# A nanobody against a bacterial universal stress protein

Target, a bacterial universal stress protein: MDATSGADAQAKGGRHDRALLFGAIVQLPSPPHTRGREILGAAMSLVRSMLMLRTILMAYRGTEEDKHVLRWLCRVAKQTRAQLRLVYVLTIPFTEQVDTPEPAGLQQAEQMLLEGERIAEREGVIVSADIVQARDAGSGLVSEAEELDASVLVMTDRRHTLPLENPLGYGTVAYVLRHAPCPVWVCYAPLHQA

Starting nanobody, numbered sequentially along the chain: QVQLVESGGGLAQAGGSLRLSCAASGRITSRYALAWFRQPPGKEREFVAAGTYDMDDTYYADSVKGRFTISRDNAKNTVYLQMNSLKPEDTAVYYCAAEKQSRTVGGEWDTYWGQGTQVTVSS

Folding the sequences together gives this model.
């Protein structure tokens, strides 16, 4: 059950456009710069890049919505041979130093990512999972997507929570959509939480 | 390479205002948190204000709350500190800082500092 690399040295579009689709928000890549007779070659490279997900980065916090989307992403990763990576963003308030060795919530983050890895293994996919520290979740996700050269950043959102109960969720999605270096999928799972 | 250059310092009267600017060259991106620090004469550098890249969240030292405002101009890669109701105790060298977030739990975050701009507030 070892992971096989699906990563090739294919070029990816670095810019993004945004589109709103049926409970998912998608940032589309910008077309590559072209010259003269290279239009056909560039078009084929763009199509190949859009059809080949090399690295799928999922913001994973261990919610039931996250688990549902993760199982779906495992199927996508198998079909596309993409590398699937999970990230949990630990937020560090400005009132605390950035070098705190045991930030609040670290054990929970580790447990959530371990659970995510086990879910993926049951789906036949080996994932990489990391904890990232940031002053806010949006900037942490954008930074991780850029560092990993992610093909897509995937987030879940809860539609049913009270606005005040999950204000960082709305703010985080908005921030990511403004700043992500890659396409973004915002997934809304059905509203039947326990 | 990130370089930060402060400007707008100078002499002010108590009760007056100044606006400091911090122009960034290089790659200040949405991955950074932005801050102002100051070093009063003969004292250690102390925190003044910080904000997330979009300034969605901001934090201030108690000594400046309500008088100082951190902000950013999206188009100009510039961070500002609006300083109102100045007091002689605000006399210091003011430093702009950009804090690049770390991927490693417990690791140090990269912080880039400007050279500083002098603010002097006379009675």
């Amino acid at each position: 059950m070892d992971a096989t690399s699906g990563a090739d040295a294919q070029a990816k579009g670095g810019r993004h456009d945004r589109a709103l689709l049926f409970g998912a928000i998608v940032q589309l890549p910008s077309p590559p710069h072209t010259r003269g007779r290279e239009i056909l070659g560039a078009a084929m490279s763009l199509v190949r890049s859009m059809l080949m997900l090399r690295t799928i980065l999922m913001a994973y916090r261990g919610t039931e919505e996250d688990k549902h989307v993760l199982r779906w992403l495992c199927r996508v990763a198998k079909q596309t041979r993409a590398q699937l990576r999970l990230v949990y963003v630990l937020t560090i308030p400005f009132t605390e130093q950035v070098d705190t060795p045991e930030p609040a919530g670290l054990q929970q983050a580790e447990q959530m990512l371990l659970e995510g890895e086990r879910i993926a293994e049951r789906e036949g996919v080996i994932v990489s999972a990391d904890i990232v520290q940031a002053r806010d979740a949006g900037s942490g996700l954008v930074s991780e997507a850029e560092e990993l050269d992610a093909s897509v950043l995937v987030m879940t959102d809860r539609r049913h929570t009270l606005p005040l109960e999950n204000p960082l969720g709305y703010g985080t999605v908005a921030y990511v959509l403004r700043h992500a270096p890659c396409p973004v999928w915002v997934c809304y799972a059905p509203l039947h939480q326990a | 390479q990130v370089q930060l250059v402060e400007s707008g310092g100078g002499l002010a009267q108590a009760g007056g205002s100044l606006r400091l600017s911090c122009a960034a060259s290089g790659r200040i991106t949405s991955r950074y948190a932005l801050a102002w620090f100051r070093q009063p004469p003969g004292k250690e550098r102390e925190f003044v204000a910080a904000g997330t890249y979009d300034m969605d969240d901001t934090y201030y030292a108690d000594s400046v709350k309500g008088r100082f405002t951190i902000s950013r101009d999206n188009a100009k890669n510039t961070v500002y500190l609006q300083m109102n109701s100045l007091k002689p105790e605000d006399t210091a060298v003011y430093y702009c800082a950009a804090e690049k977030q770390s991927r490693t739990v417990g690791g140090e975050w990269d912080t880039y500092w400007g050279q500083g701009t002098q603010v002097t507030v006379s009675s």

All structures and binding effects described here are computed predictions, not experimental measurements.

## p.Tyr59Lys + p.Gly106Leu

In the starting design, the first baseline, binder Tyr59 (CDR2) rests on target Phe94 and Thr95. Binder Gly106 (CDR3) grazes target Asp99 to Pro101 and Gln133. The variant is predicted to behave as a compromised binder and is dropped. No reliable pose emerges. Lysine may be a poor partner for a phenyl ring, or leucine may crowd a place that suits glycine.

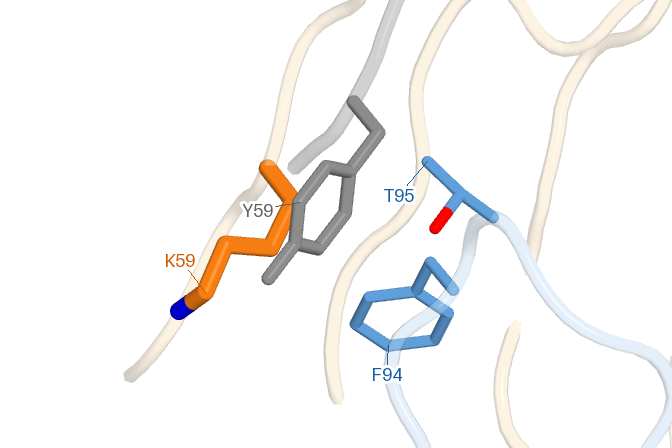
p.Tyr59Lys beside target Phe94 and Thr95, with the old side chain gray, the new one orange and target residues blue. These views use one predicted model apiece and draw its polar contacts as dashes; a bond that most other predictions lack is treated as absent in the text.

## p.Ser30Tyr + p.Trp109Asp

Binder Ser30 (CDR1) lies against target Tyr175 and His179, hydrogen-bonding to the former through its backbone. Binder Trp109 (CDR3) covers target Val98, Gln133 and Ala134. Given these mutations, the variant is expected to fall far short of the baseline, which stands. Its placement is uncertain, but burying a carboxylate against a partly nonpolar patch is plausibly costly, as is fitting a ring into serine's space.

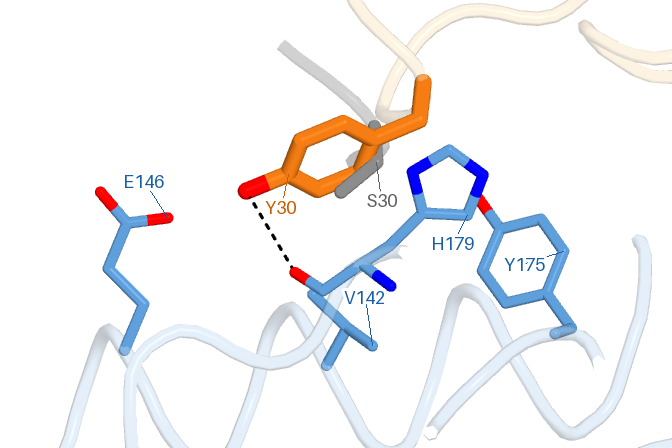
p.Ser30Tyr near target Glu146, Tyr175 and His179.

## p.Asp54Lys + p.Asp56Ile + p.Lys100Arg + p.Trp109Phe

Binder Asp54 and Asp56 (CDR2) both form salt bridges with target Arg178, and Asp54 also hydrogen-bonds to target His179. Binder Lys100 (CDR3) pairs with target Glu147, while Trp109 covers the Val98 patch. After these mutations, the binder is predicted to hold on much more loosely than the baseline and is discarded. No pose is dependable. Removing both acids and putting a positive charge near target Arg178 is a likely cause.

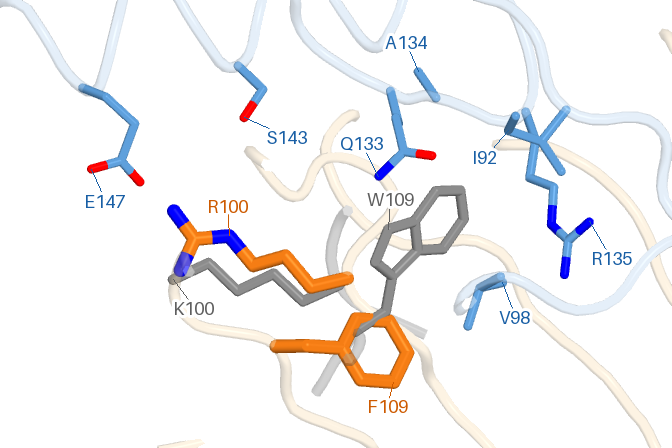
p.Trp109Phe and p.Lys100Arg, laid onto the baseline pose, near target Val98, Gln133 and Glu147.

## p.Arg31Asn + p.Thr52Glu + p.Lys100Pro + p.Trp109Phe

Binder Arg31 (CDR1) forms salt bridges with target Glu146 and Glu147, and binder Thr52 (CDR2) touches target Asp136. Binder Lys100 and Trp109 meet target Glu147 and the Val98 patch, respectively. This variant is modelled as a severely compromised binder and is set aside. It finds no clear pose, perhaps because the target's glutamates lose two partners while Asp136 acquires an acidic neighbor.

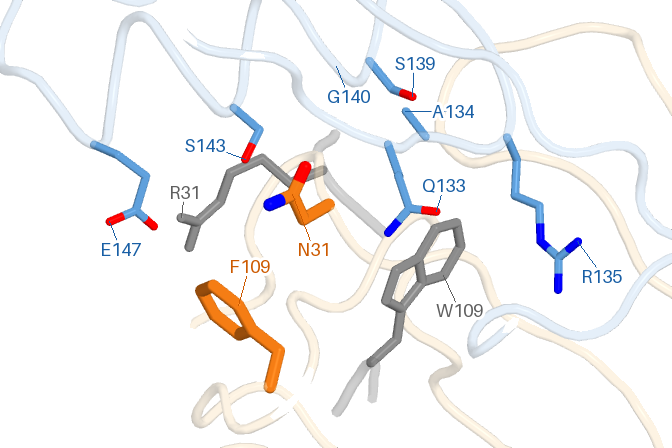
p.Trp109Phe and p.Arg31Asn, laid onto the baseline pose, near target Gln133, Ser143 and Glu147.

## p.Ser102Gly + p.Arg103Pro

These binder CDR3 residues only brush the target: Ser102 at Val132 and Gln133, Arg103 at Ile131, Val132 and Glu147. With both replaced, the variant is expected to bind far less well than the baseline, which is retained. No convincing pose results, and such light contacts do not explain the loss. Adjacent glycine and proline may reshape the loop.

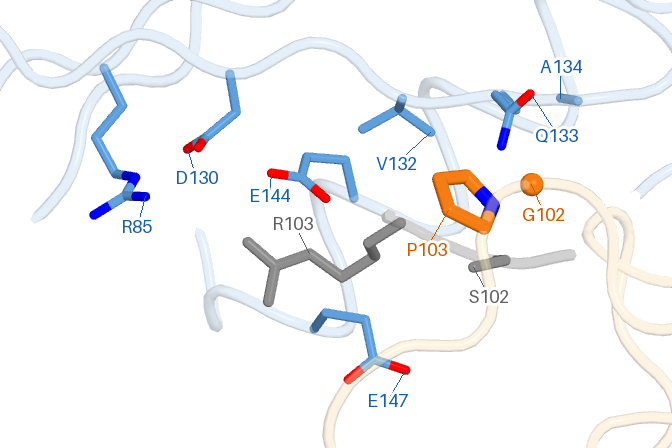
p.Arg103Pro and p.Ser102Gly, laid onto the baseline pose, near target Val132, Gln133 and Glu147.

## p.Ala33Ser + p.Thr52Tyr + p.Asp56Phe + p.Lys100Gly

Binder Ala33 (CDR1) touches target Phe94, and binder Thr52 touches target Asp136. Binder Asp56 and Lys100 form salt bridges with target Arg178 and Glu147. After these mutations, the binder is predicted to grip more tightly than the baseline, and all four are carried forward.

Ser33 now meets target Arg135 and hydrogen-bonds to Asp136. Tyr52 spans target Phe94 and Asp136, Phe56 lies on target Tyr170, and Gly100 makes little contact. Aromatic packing and the new hydrogen bond seem to outweigh two lost salt bridges, perhaps because binder Asp54 and Arg31 still serve the same target charges. No single mutation can be credited.

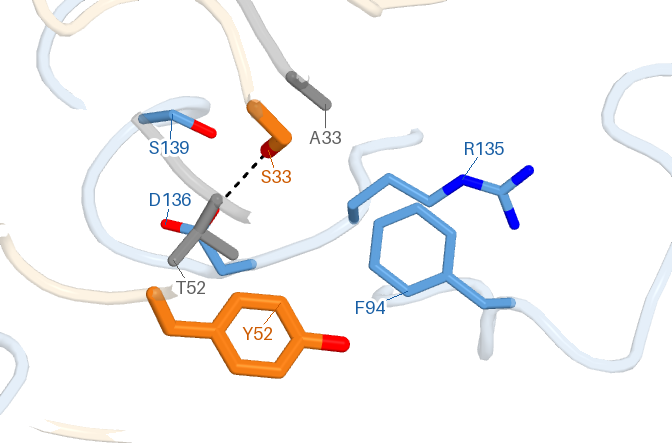
p.Ala33Ser and p.Thr52Tyr beside target Phe94, Arg135 and Asp136.

## p.Asp54Gly + p.Glu99Asp

Binder Asp54 engages target Tyr175, Arg178 and His179, while binder Glu99 (CDR3) pairs with target Arg135. The variant behaves in the predictions as a much poorer binder and is not kept. Its pose is unresolved. Glycine removes the remaining salt bridge to Arg178, and the shorter aspartate may not reach Arg135.

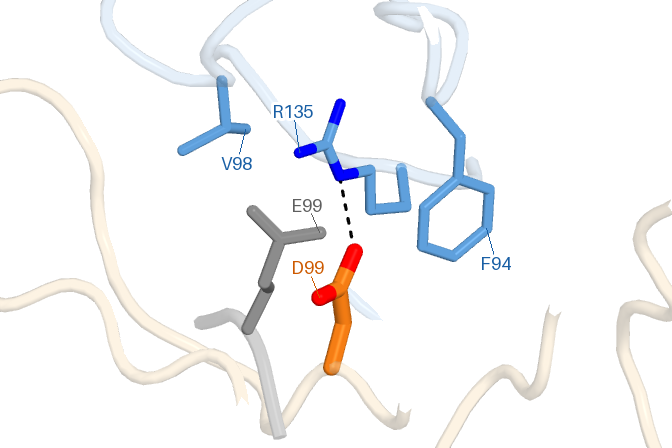
p.Glu99Asp near target Phe94, Val98 and Arg135.

## p.Arg27Ile + p.Arg31Leu + p.Phe56Tyr + p.Gly106Asp

Binder Arg27 (CDR1) has no lasting contact, whereas Arg31 engages target Ser143, Glu146 and Glu147. Binder Phe56 rests on target Tyr170, and Gly106 skims target Asp99 to Pro101. Given these changes, the variant is expected to fall short of the baseline, which stays.

The nanobody docks differently. Ile27 and Leu31 make no persistent contact, Tyr56 meets target Arg61 and Ala137, and Asp106 forms a backbone hydrogen bond to target His192. Losing Arg31's salt bridges may release the original pose.

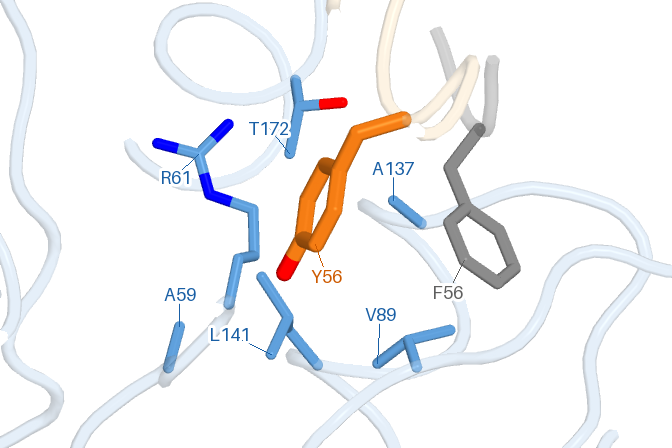
p.Phe56Tyr, with the old binder laid onto the new pose, near target Arg61 and Ala137.

## p.Thr29Gly + p.Arg31Glu + p.Ala50Lys + p.Gly100Tyr

Binder Thr29 (CDR1) grazes target Glu146, one of Arg31's two acidic partners. Binder Ala50 (CDR2) touches target Phe94, and Gly100 skims target Gln133 and Ala134. The mutated binder is predicted to hold on far more loosely than the baseline and is dropped. No pose is trustworthy. Glu31 probably repels the target's glutamates, and the larger residues at 50 and 100 may add crowding.

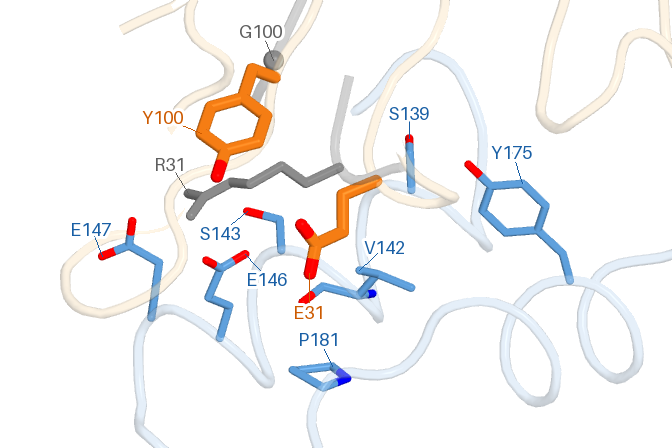
p.Arg31Glu and p.Gly100Tyr, laid onto the baseline pose, near target Ser143, Glu146 and Glu147.

## p.Tyr53Leu + p.Trp109Val

Binder Tyr53 (CDR2) sits among target Asp136, Gly171, Thr172 and Tyr175, hydrogen-bonding to Thr172. Binder Trp109 spreads over target Ile92, Val98 and Gln133 to Arg135, with a hydrogen bond to the Val98 backbone. The variant is modelled as a greatly improved binder and becomes the baseline.

Leu53 keeps the same four neighbors without the hydrogen bond, and Val109 touches only target Val98 and Asp99. Binder Ser102 settles against target Gln133, and Phe56 reaches target Gly171. Target Phe94 regains binder Tyr59 but loses Ala35, Ala50 and Tyr52. Smaller nonpolar side chains may let the loops seat better, although the two mutations' contributions cannot be separated.

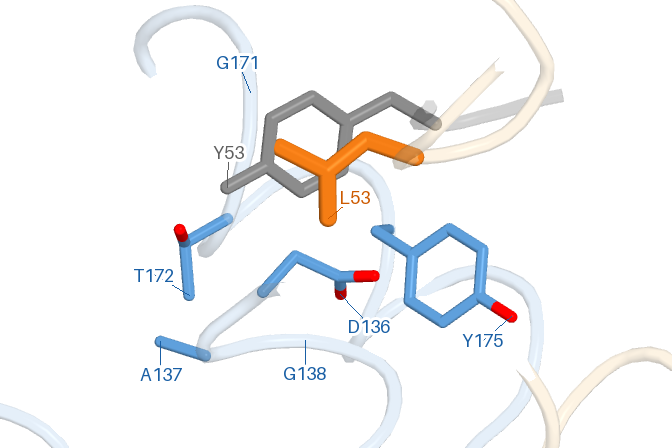
p.Tyr53Leu among target Asp136, Gly171, Thr172 and Tyr175.

## p.Leu53Lys + p.Gly106Arg

Binder Leu53 fills the niche beside target Gly171 and Tyr175, and binder Gly106 now makes a backbone hydrogen bond to target Gln133. With these mutations, the variant is expected to fall well below the baseline and is discarded. Its placement is unreliable. The niche may not tolerate a buried charge, and arginine may obstruct the backbone's close approach.

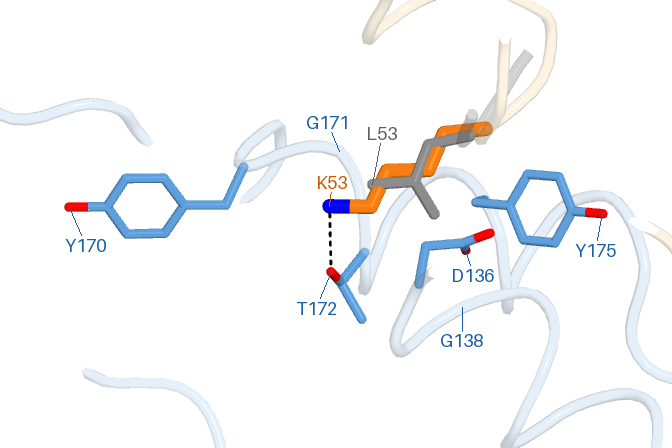
p.Leu53Lys near target Asp136, Gly171, Thr172 and Tyr175.

## p.Leu53Pro + p.Ser102Arg

Binder Leu53 occupies that same niche, while binder Ser102 lies against target Gln133, joined by a backbone-to-backbone hydrogen bond. After these mutations, the predicted hold is much looser than the baseline's, and neither is kept. No pose is well defined. Proline could distort CDR2, and arginine could be too bulky beside the target's strand.

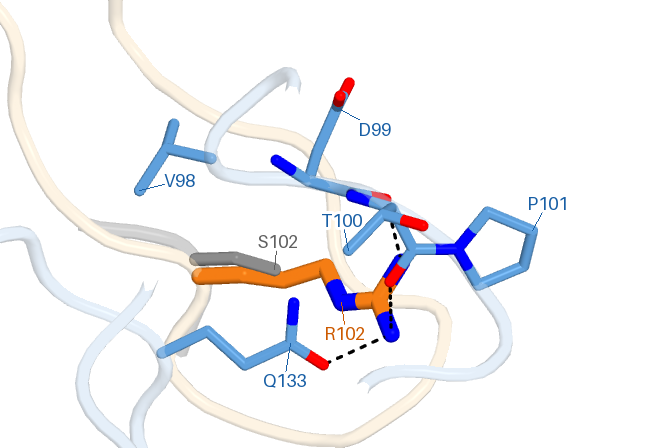
p.Ser102Arg near target Val98, Asp99 and Gln133.

## p.Tyr52Asp + p.Ser102Gln

Binder Tyr52 leans on target Arg135 and Asp136, and binder Ser102 pairs with target Gln133. The variant is predicted to be a severely weakened binder, so the baseline stands.

Gln102 preserves the backbone bond and adds contact with target Asp99. Asp52, however, shifts to target Tyr175, and binder Leu53 loses target Asp136 and Gly171. Repulsion between Asp52 and target Asp136 plausibly displaces CDR2.

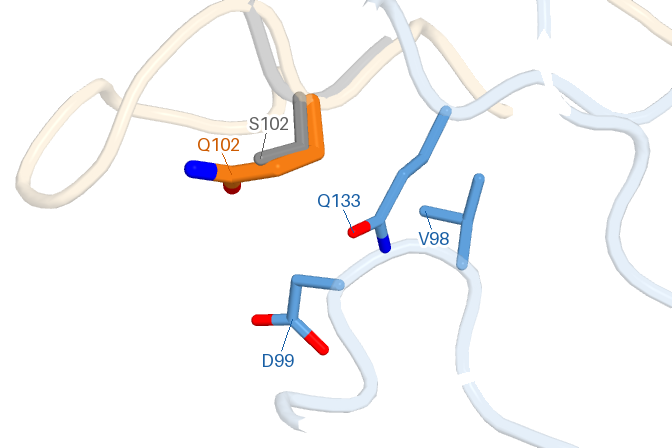
p.Ser102Gln beside target Val98, Asp99 and Gln133.

## p.Thr29Ser + p.Asp54Lys + p.Phe56Arg + p.Gln101Pro

Binder Thr29 brushes target Tyr175, Asp54 pairs with target Arg178, and Phe56 covers target Tyr170 and Gly171. Binder Gln101 (CDR3) fits against target Val132, Ala134 and Gly140 and hydrogen-bonds to Ser143. Given these mutations, the variant is expected to trail the baseline by a wide margin and is set aside. It has no credible pose. Two new positive charges near target Arg178 are likely unfavorable, and proline lacks glutamine's hydrogen-bonding side chain.

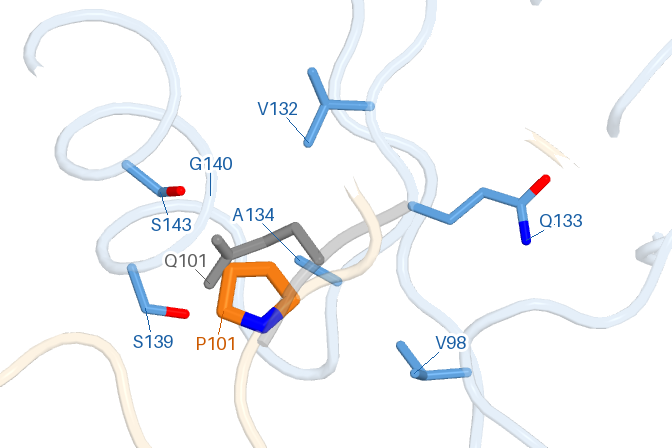
p.Gln101Pro near target Val132, Ala134, Gly140 and Ser143.

## p.Ser30Glu + p.Arg31Ser + p.Tyr52Lys + p.Gln101Asn

Binder Ser30 contacts target Tyr175 and His179, and Arg31 pairs with target Glu146 and Glu147. Binder Tyr52 rests on target Arg135 and Asp136, and Gln101 bonds to target Ser143. After these mutations, the binder is predicted to hold on more loosely than the baseline and is not retained.

Glu30 keeps serine's contacts, while Ser31 offers target Glu146 a hydrogen bond in place of two salt bridges. Lys52 meets target Phe94, Asp136 and the Arg135 backbone. Asn101 keeps the Ser143 bond and adds one to the target's Ser139 backbone, but packs less extensively. Binder Ser33 loses its bonds to target Asp136 and Ser139. The new polar contacts apparently do not make up for these losses.

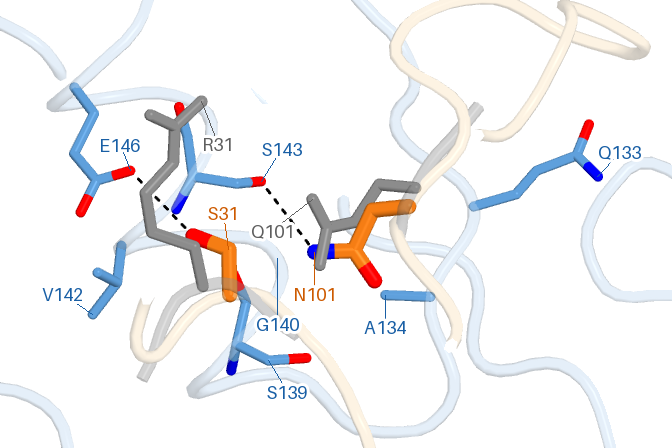
p.Gln101Asn and p.Arg31Ser near target Ala134, Ser139, Ser143 and Glu146.

## What the predictions favor

The best design carries p.Ala33Ser + p.Thr52Tyr + p.Tyr53Leu + p.Asp56Phe + p.Lys100Gly + p.Trp109Val. It is predicted to bind far better than the starting nanobody, with a confidently modelled interface.

Final sequence: QVQLVESGGGLAQAGGSLRLSCAASGRITSRYSLAWFRQPPGKEREFVAAGYLDMFDTYYADSVKGRFTISRDNAKNTVYLQMNSLKPEDTAVYYCAAEGQSRTVGGEVDTYWGQGTQVTVSS

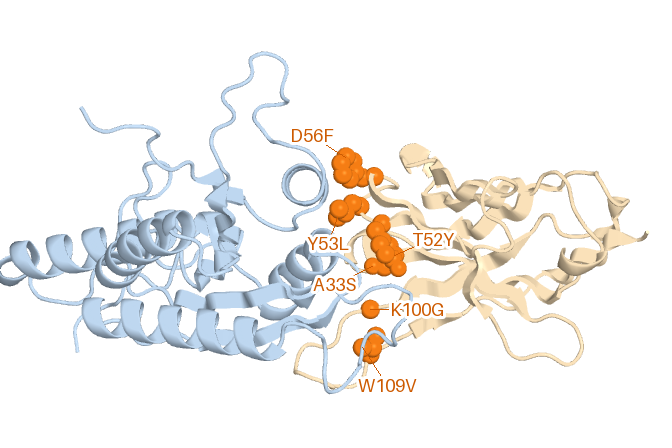
The final complex, with the target pale blue, the binder pale orange and side chains that differ from the start as orange spheres.

Because mutations always come in groups, preferences at single positions are inferences. The predictions favor matched charges: binder Arg31 against target Glu146 and Glu147, Arg103 against Glu144 and Glu147, Asp54 against Arg178, and Glu99 against Arg135. Every variant replacing Arg31 or Asp54 fares worse, whereas the original salt bridges at 56 and 100 appear dispensable.

For packing, they favor binder aromatics at 52 (on target Arg135 and Asp136), 56 (on Tyr170) and 47 and 59 (on Phe94). Moderately sized aliphatic residues suit binder positions 53 (by target Tyr175), 105 (by Leu106 and Ile131) and 109 (by Val98). Binder Ser33 and Gln101 supply side-chain hydrogen bonds, while the small Ser30, Ser102 and Gly106 bond through their backbones to target Tyr175 or Gln133.

The changes to avoid in the binder are charge reversal at 31 or 54, an acid at 52, a charge at 53 or 109, bulk at 102 or 106, and proline in the contacting loops.